# Side-chain changes in a minibinder against a PrtN family protein

The target was a pyocin activator PrtN family protein from Paraburkholderia, possibly a single domain of it.

Target sequence: MQTLLILMAQFGPRVAIPAEEVRRAYFPHLDWGLFLSRIQQGTIRLPIVRADKSRGTSRFISMADLALYLDTQMETGRNDYQQMLTAAEKRDARKPTLSNHTLPGLTP

The site included the target's N-terminal helix, from around Met1 to Ala9, and the following loop of Pro13, Arg14 and Val15. The binder was a three-helix miniprotein of 70 residues.

Starting sequence: SKMETIMRLLEAYQSAPPKMQKVLTQKLLATLEKELKKALANGGEIDQEAVVSEMEDLIALYEEYVAENN

Predicted starting complex, target first:
């Protein structure tokens, strides 16, 4: 919900966005052909929506699907970061240090 | 304005308890799906006013919820 409303603040309260607009905003490292190929392969999980399959019909991405995609990517990033922090904490916990034996207390 | 309505709904959502958050989310998503289907069926323009109107209705629903719990 929050991501959906934030996207609507950025792009307007549109039910769908032109797919090139999404590519430009979030996938500037991919040209159009690669972007579509990644979607077709399922690597980028953003369904393309068209009015019909006639030649020249504009391609859109639903605002709801874009919000879900971004939420999923954010959750993945948070989980990866948390796993890194947990690994660091376990490494530090394996090196017990008595506070009275920590010499010298000269760090600021 | 459309921006003011969006920000008011975001504030209502953030203040709502989880059960109410789920209701607001489900209703907005249902309207977005309905409006997308209409746009695709008609080859037509995306109607931002219908989405804004639903957001206003959801704000009113939340305000009614608050009034009932005070």
């Amino acid at each position: 919900m929050q991501t959906l409303l934030i996207l609507m603040a950025q792009f307007g309260p549109r039910v769908a966005i032109p797919a090139e607009e999404v590519r430009r905003a979030y996938f500037p490292h991919l040209d159009w052909g690669l972007f579509l190929s990644r979607i077709q392969q399922g690597t980028i999980r953003l369904p393309i929506v068209r009015a019909d399959k006639s030649r020249g019909t504009s391609r859109f991405i639903s605002m709801a699907d874009l919000a879900l995609y971004l939420d999923t990517q954010m959750e993945t990033g948070r989980n990866d970061y948390q796993q890194m922090l947990t690994a660091a904490e376990k490494r530090d916990a394996r090196k017990p240090t008595l506070s009275n034996h920590t010499l010298p207390g000269l760090t600021p | 304005s459309k921006m003011e309505t969006i920000m008011r709904l975001l504030e209502a959502y953030q203040s709502a308890p989880p059960k109410m958050q789920k209701v607001l989310t489900q209703k907005l998503l249902a309207t977005l799906e309905k409006e997308l289907k209409k746009a695709l069926a008609n080859g037509g323009e995306i109607d931002q006013e219908a989405v804004v109107s639903e957001m206003e209705d959801l704000i009113a629903l939340y305000e009614e919820y608050v009034a009932e719990n005070n």

All structures and outcomes below are unverified predictions from a structural model, not measurements. Each trial was compared with the best design so far, called the reference.

## Trial 1

With Leu32Met introduced, the binder was predicted to be neither tighter nor weaker. Leu32, in binder helix 2, lay against target Leu4, Met8 and Val15. Methionine, similarly nonpolar but longer, kept these contacts and reached target Met63 without evident benefit. The starting design remained the reference.

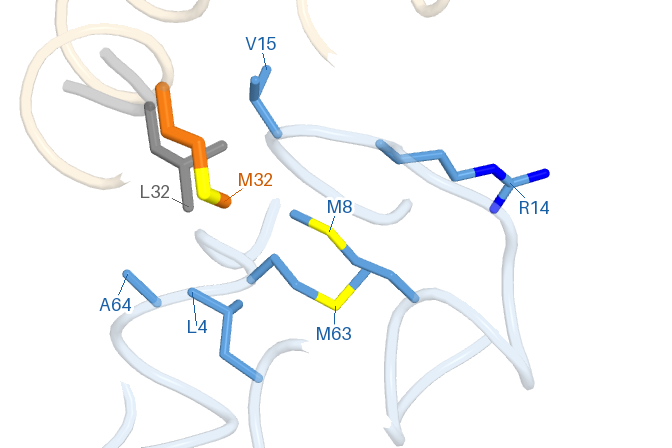
Leu32Met near target Leu4, Met8, Val15 and Met63, with the old side chain gray, the new one orange and target residues blue. Dashes in these pictures mark polar contacts in a single prediction; some don't hold up in repeat predictions, and the text doesn't count them.

## Trial 2

The Leu9Lys variant was predicted to bind far less strongly. Leu9, in binder helix 1, had rested on target Leu5, and with lysine no reliable binding arrangement emerged. A charged side chain was probably a poor partner for this nonpolar surface.

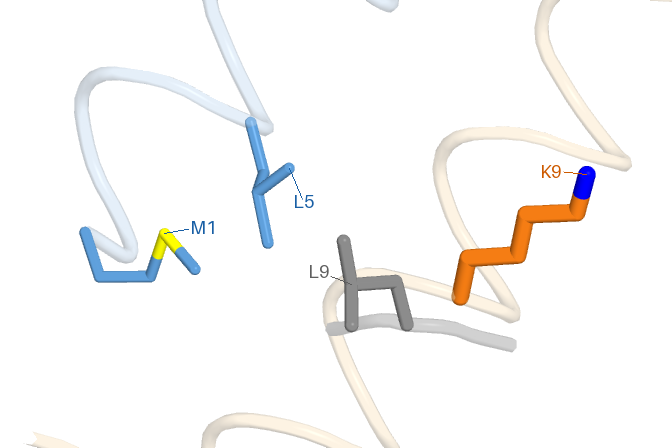
Leu9Lys laid onto the earlier pose, with target Met1 and Leu5.

## Trial 3

For this binder, Gln14Glu + Ala41Ser + Gln48Glu helped predicted binding, and the variant became the reference. Glu14 in helix 1 kept the hydrogen bond to target Gln2, Glu48 in helix 3 stayed against target Pro13 and Arg14, and position 41 still made no persistent contact. Negative charge near Arg14 may have helped, but the contacts did not explain the gain, and no single change could be credited.

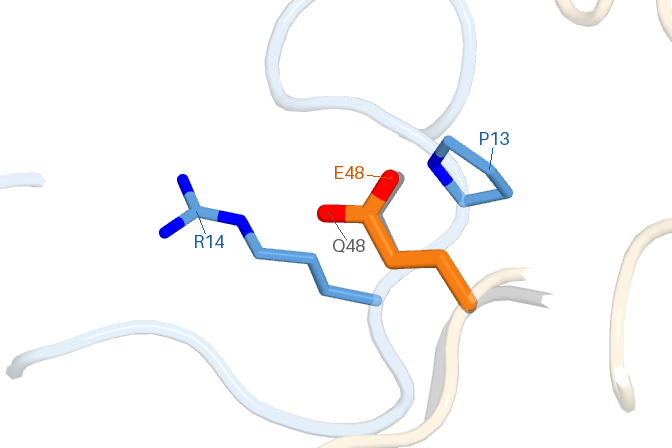
Gln48Glu beside target Pro13 and Arg14.

## Trial 4

Predicted affinity with Thr25Trp was severely compromised. Thr25, in binder helix 2, had only grazed target Met1. Tryptophan instead met target Met8, Ala9, Gly12 and Pro13, with the binder docked differently. The bulky ring apparently favored another arrangement at the expense of the original one.

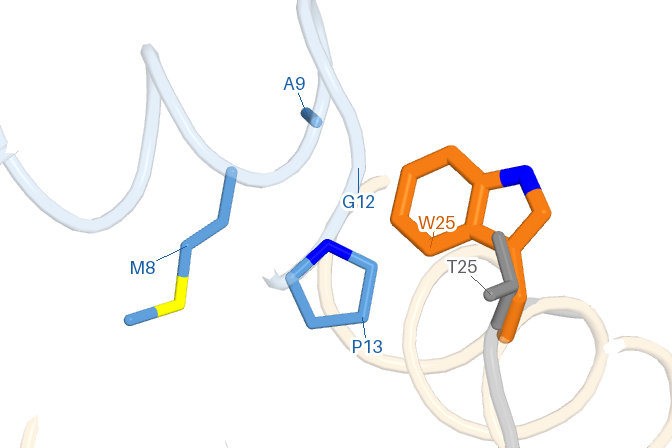
Thr25Trp with target Met8, Ala9, Gly12 and Pro13, the old binder laid onto the new pose.

## Trial 5

Owing to Leu28Tyr, the modelled complex weakened. Tyrosine in helix 2 kept leucine's contacts with target Met1 and Leu4 and added Met8. Binder Leu9 also reached Met1, while binder Ile46 lost target Ala16. The larger, more polar side chain may have fitted this nonpolar patch less well despite touching more of it.

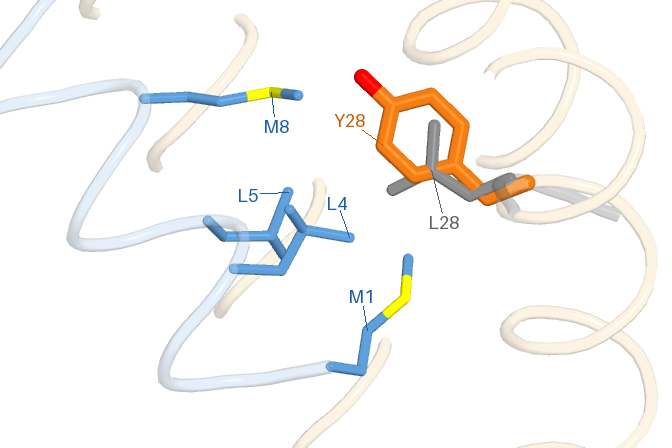
Leu28Tyr among target Met1, Leu4, Leu5 and Met8.

## Trial 6

With Ile6Leu + Glu14Tyr + Glu48Tyr on the binder, predicted affinity fell far below the reference. Ile6, in helix 1, had nestled among target Leu5, Met8, Ala9 and Pro13, while the glutamates had met Gln2, Pro13 and Arg14. The variant had no dependable pose. Altered branching at position 6 or either new ring could have been responsible.

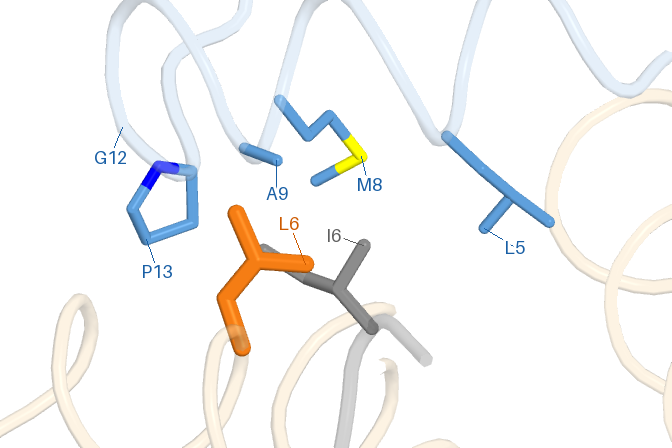
Ile6Leu near target Leu5, Met8, Ala9 and Pro13.

## Trial 7

Once Leu9Phe + Glu14Lys + Glu35Lys was introduced, the binder was predicted to be much weaker. The original residues had touched target Leu5, Gln2 and Val15, respectively, and none of the replacements held a lasting contact. Binder Tyr13 also lost target Gln2, and binder Leu28 lost target Leu4. Added bulk and charge reversal could not be separated as causes.

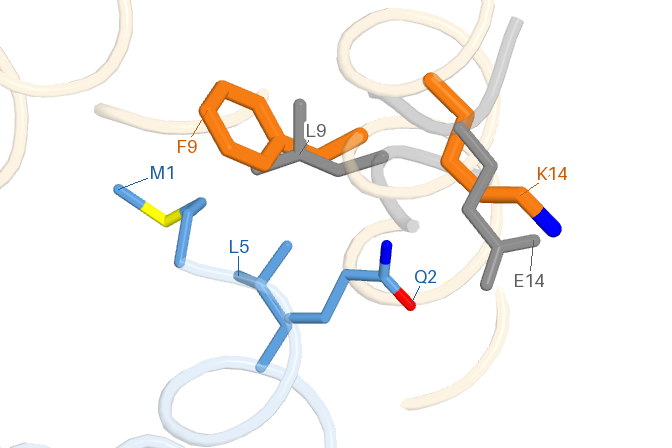
Leu9Phe and Glu14Lys with target Met1, Gln2 and Leu5.

## Trial 8

The Glu14Ile variant was predicted to bind about as strongly as the reference. Isoleucine could not keep glutamate's hydrogen bond to target Gln2 and only brushed that residue, suggesting that the bond contributed little. The reference kept Glu14.

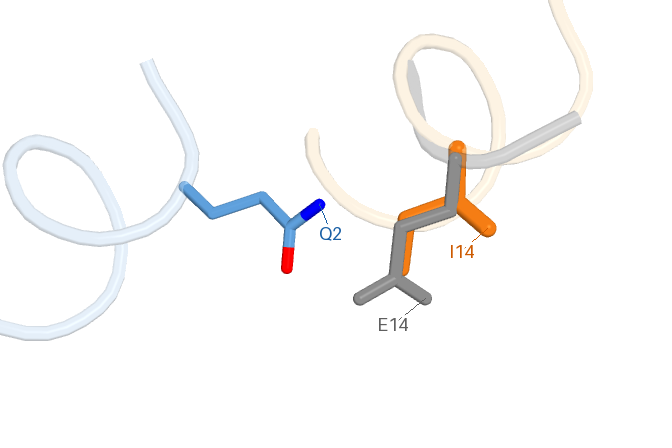
Glu14Ile beside target Gln2.

## Trial 9

Leu24Asp + Thr25Ile + Glu48Leu greatly hindered predicted binding, and no convincing pose was found. Binder Leu24 and Thr25 had lain at the fringe of target Met1, and Glu48 against Pro13 and Arg14. The changes put a charge near methionine and removed one near arginine, either of which may have been costly.

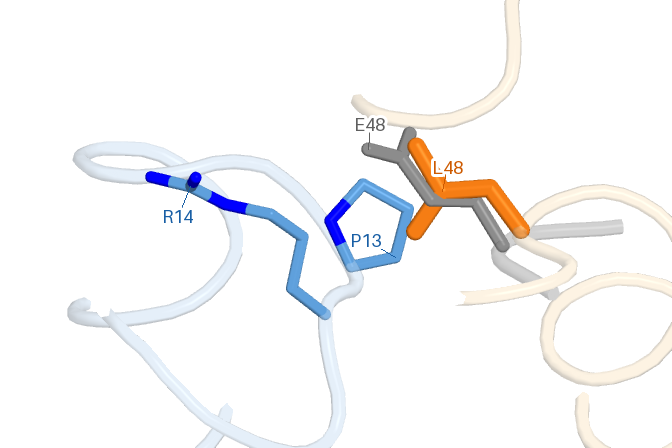
Glu48Leu laid onto the earlier pose, with target Pro13 and Arg14.

## Trial 10

Expected affinity with Leu32Asp + Leu36Gln + Glu48Asp was sharply reduced, and the binder's placement became uncertain. In the reference, Leu32 covered target Leu4 and Met8, and Leu36 covered Val15. Polar replacements probably stripped helix 2 of hydrophobic packing, although the shorter acid at position 48 may also have mattered.

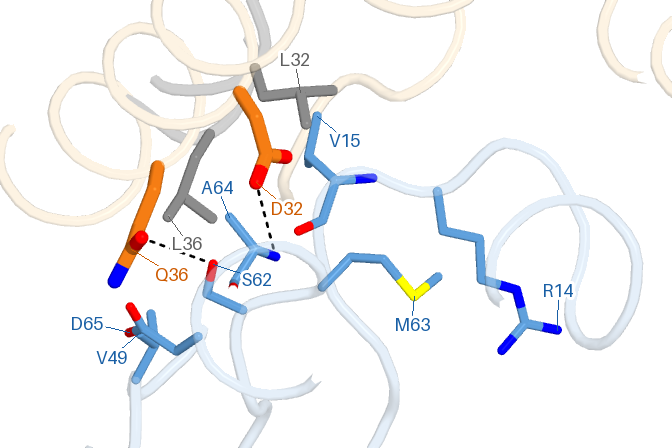
Leu32Asp and Leu36Gln near target Arg14, Val15, Val49 and Ser62 to Asp65.

## Trial 11

Owing to Leu9Asp, the modelled complex weakened greatly. Aspartate lost leucine's contact with target Leu5 and found no stable replacement, and the binder adopted another pose. Together with Leu9Lys, this suggested that the position tolerated neither sign of charge.

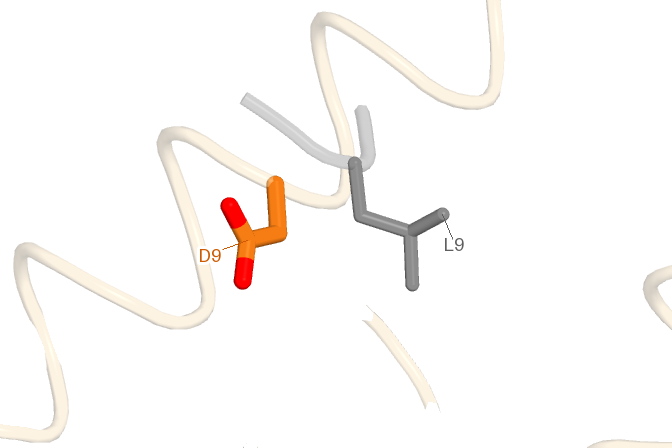
Leu9Asp, the old binder laid onto the new pose, with no target residue close enough to draw.

## Trial 12

With Leu28Lys on the binder, predicted affinity dropped far below the reference. Leucine had covered target Met1 and Leu4, whereas the lysine variant could not be placed reliably. As with tyrosine, a longer side chain with a polar tip appeared ill-suited here, and a charged one more so.

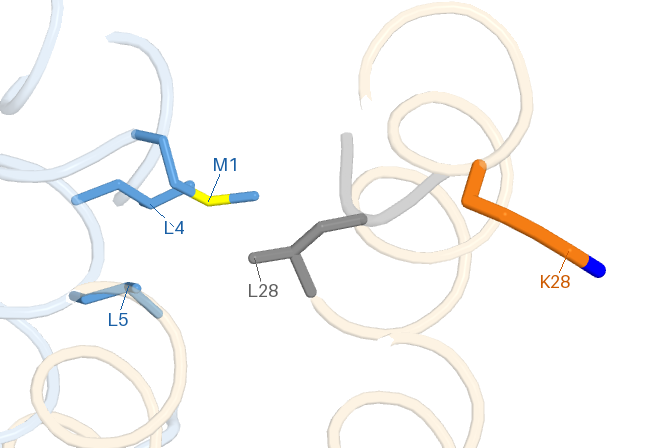
Leu28Lys laid onto the earlier pose, with target Met1, Leu4 and Leu5.

## Trial 13

After Tyr13Asn + Leu24Tyr + Leu32Met, the binder was predicted to be far weaker. Asn13 in helix 1 kept target Met1 but lost Gln2, Tyr24 remained marginal to Met1, and Met32 added Val15 and Met63. Binder Ile46 lost target Arg14 and Ala16, and binder Val51 lost Pro13. Since Leu32Met alone had been neutral in the starting design, the other changes were the likelier causes.

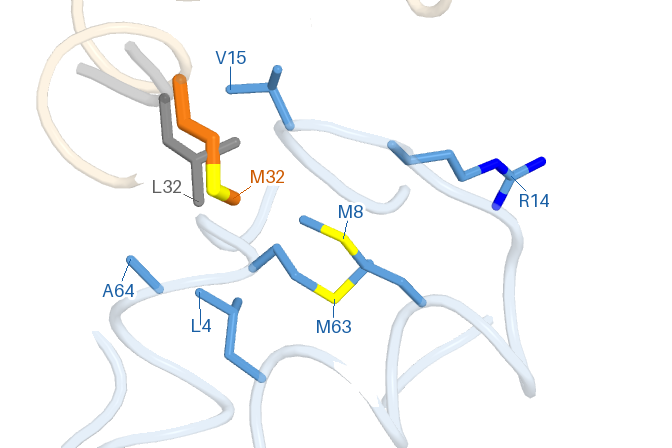
Leu32Met with target Leu4, Met8, Val15 and Met63.

## Trial 14

The Leu9Ile + Leu10Phe + Met55Leu variant was expected to bind far less strongly and had no trustworthy pose. Binder Leu9 and Leu10 had shared target Leu5, with Leu10 also touching Gln2, while Met55 in helix 3 had reached Met8. All the replacements were nonpolar, so shape probably mattered as well as hydrophobicity.

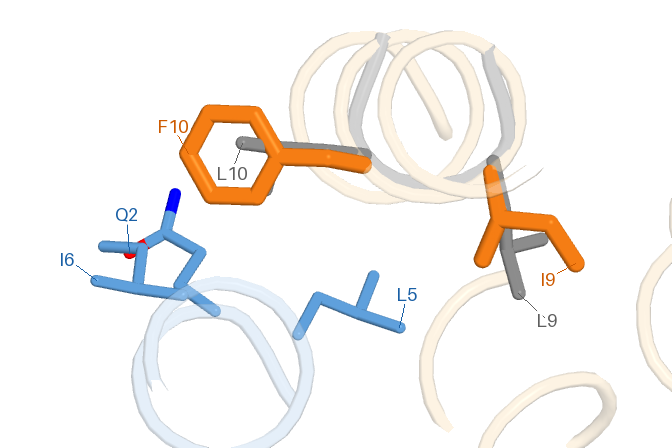
Leu10Phe and Leu9Ile laid onto the earlier pose, with target Gln2, Leu5 and Ile6.

## Trial 15

For this binder, Leu9Trp + Leu32Phe + Glu35Ala severely hindered predicted binding, leaving the docking unresolved. Large rings replaced the leucines that had met target Leu5, Leu4 and Met8, and alanine shortened a side chain that had reached Val15. Crowding, lost packing or both may have contributed.

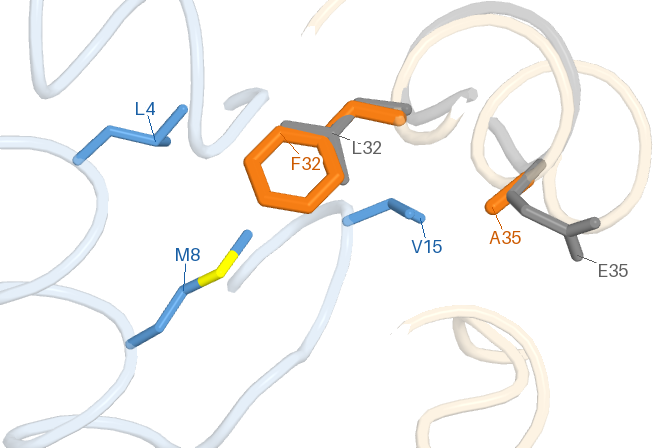
Leu32Phe and Glu35Ala laid onto the earlier pose, with target Leu4, Met8 and Val15.

## Trial 16

Predicted affinity with Met3Trp + Tyr13Met + Met55Leu was heavily compromised, and no credible pose emerged. Binder Met3 had touched target Ala9, Tyr13 had covered Met1 and Gln2, and Met55 had met Met8. Tryptophan may have crowded the target helix, but the loss of the tyrosine ring and the shortening at position 55 were also possible causes.

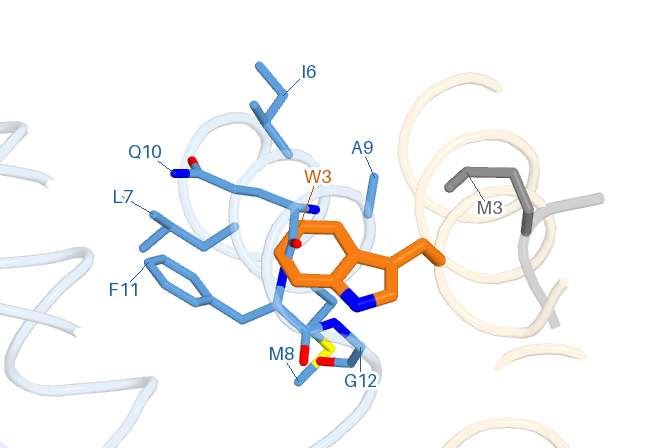
Met3Trp laid onto the earlier pose, with target Ile6 to Gly12.

## Trial 17

Owing to Leu9Trp + Tyr13Glu + Met55Val, the modelled complex became much weaker and changed pose. Trp9 and Val55 made no persistent contacts in place of those with target Leu5 and Met8. Glu13 left target Met1 and Gln2 and only skimmed Pro13. Together, the changes appeared to undo the fit against the N-terminal helix.

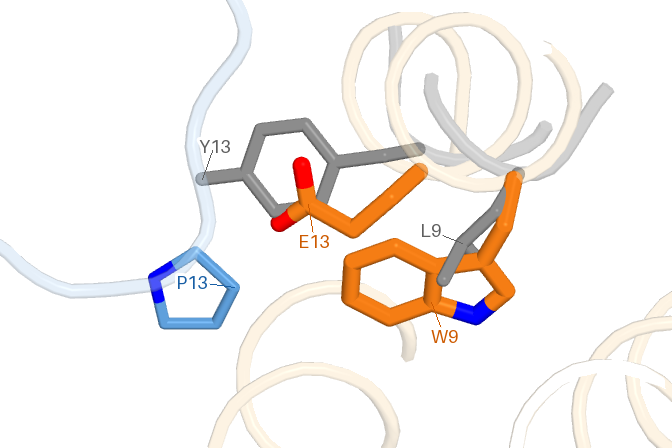
Tyr13Glu and Leu9Trp with target Pro13, the old binder laid onto the new pose.

## Trial 18

With Ala39Phe on the binder, predicted affinity rose, and the variant became the reference. Ala39, in helix 2, had made no lasting contact, whereas phenylalanine lay against target Val15, Ala16 and Phe60. Binder Leu36 gained target Ser62, and binder Leu40 formed a backbone-to-backbone hydrogen bond with target Asp52. Binder Ile46 gave up Val15 and Ala16. The ring probably took over that nonpolar surface and extended the packing to Phe60.

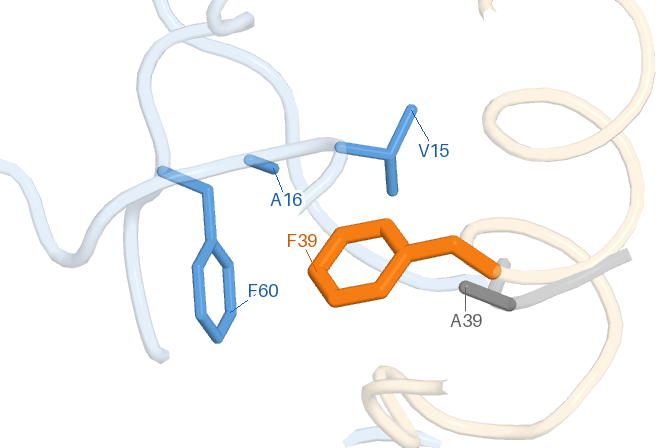
Ala39Phe with target Val15, Ala16 and Phe60.

## Trial 19

Once Leu32Tyr + Leu40Ile + Glu48Ile was introduced, the binder was predicted to be much weaker. Tyr32 added target Val15, Met63 and Ala64, and Ile48 stayed on Pro13 and Arg14. Ile40 kept target Val49 but lost the backbone bond to Asp52. Binder Phe39 gained target Val49 and Ala51 but lost Val15, which Ile46 regained. Binder Glu35 also lost Val15, and Leu28 lost Leu4. Helix 2 seemed to have been unseated, though no single change could be blamed.

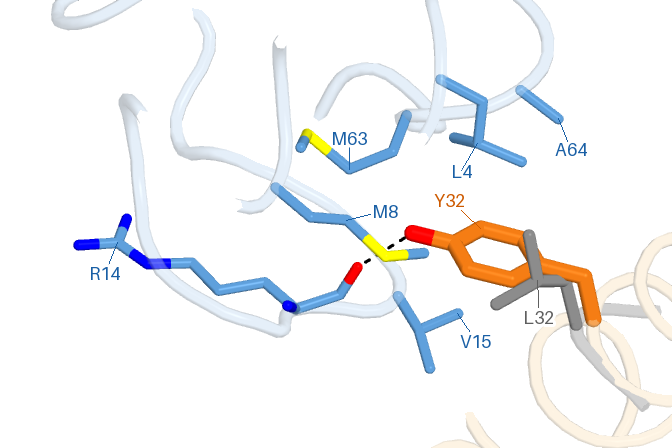
Leu32Tyr with target Leu4, Met8, Val15, Met63 and Ala64.

## Final design

The best design came from trial 18 and carried Gln14Glu + Ala39Phe + Ala41Ser + Gln48Glu. It was predicted to bind better than the starting design, with a confidently modelled interface.

Final sequence: SKMETIMRLLEAYESAPPKMQKVLTQKLLATLEKELKKFLSNGGEIDEEAVVSEMEDLIALYEEYVAENN

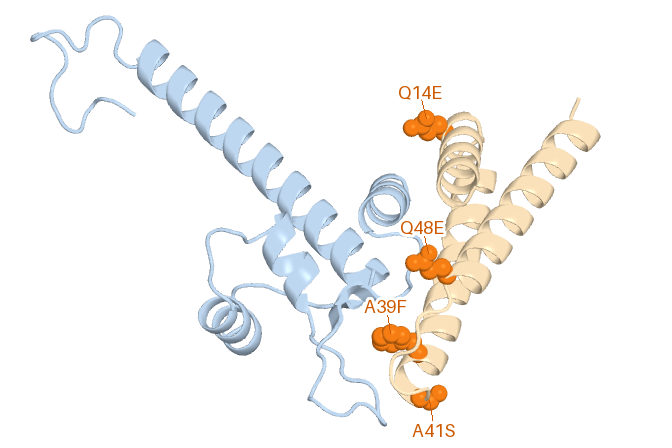
The final complex, with the target pale blue, the binder pale orange and side chains that differ from the start as orange spheres.

## What the target wants from a binder

The predictions favored close nonpolar packing on the target's N-terminal helix, carried by binder Ile6, Leu9, Leu10, Tyr13, Leu28, Leu32 and Met55. The evidence was clearest for leucine at positions 9 and 28, while position 32 also accepted methionine. The others were changed only in combinations, so their individual needs remained uncertain.

Beyond that helix, the predictions favored an aromatic ring at binder position 39 against target Val15, Ala16 and Phe60, flanked by Leu36 and Leu40. Glutamate at position 48 plausibly suited target Arg14 but was never tested alone. Position 14 accepted either glutamate or isoleucine.

The predictions argued against charge at positions 9 and 28, tyrosine at 28 and tryptophan at 25. Added contacts did not by themselves signal a better design, and the one single change that improved predicted binding built out from a small residue that had made no lasting contact.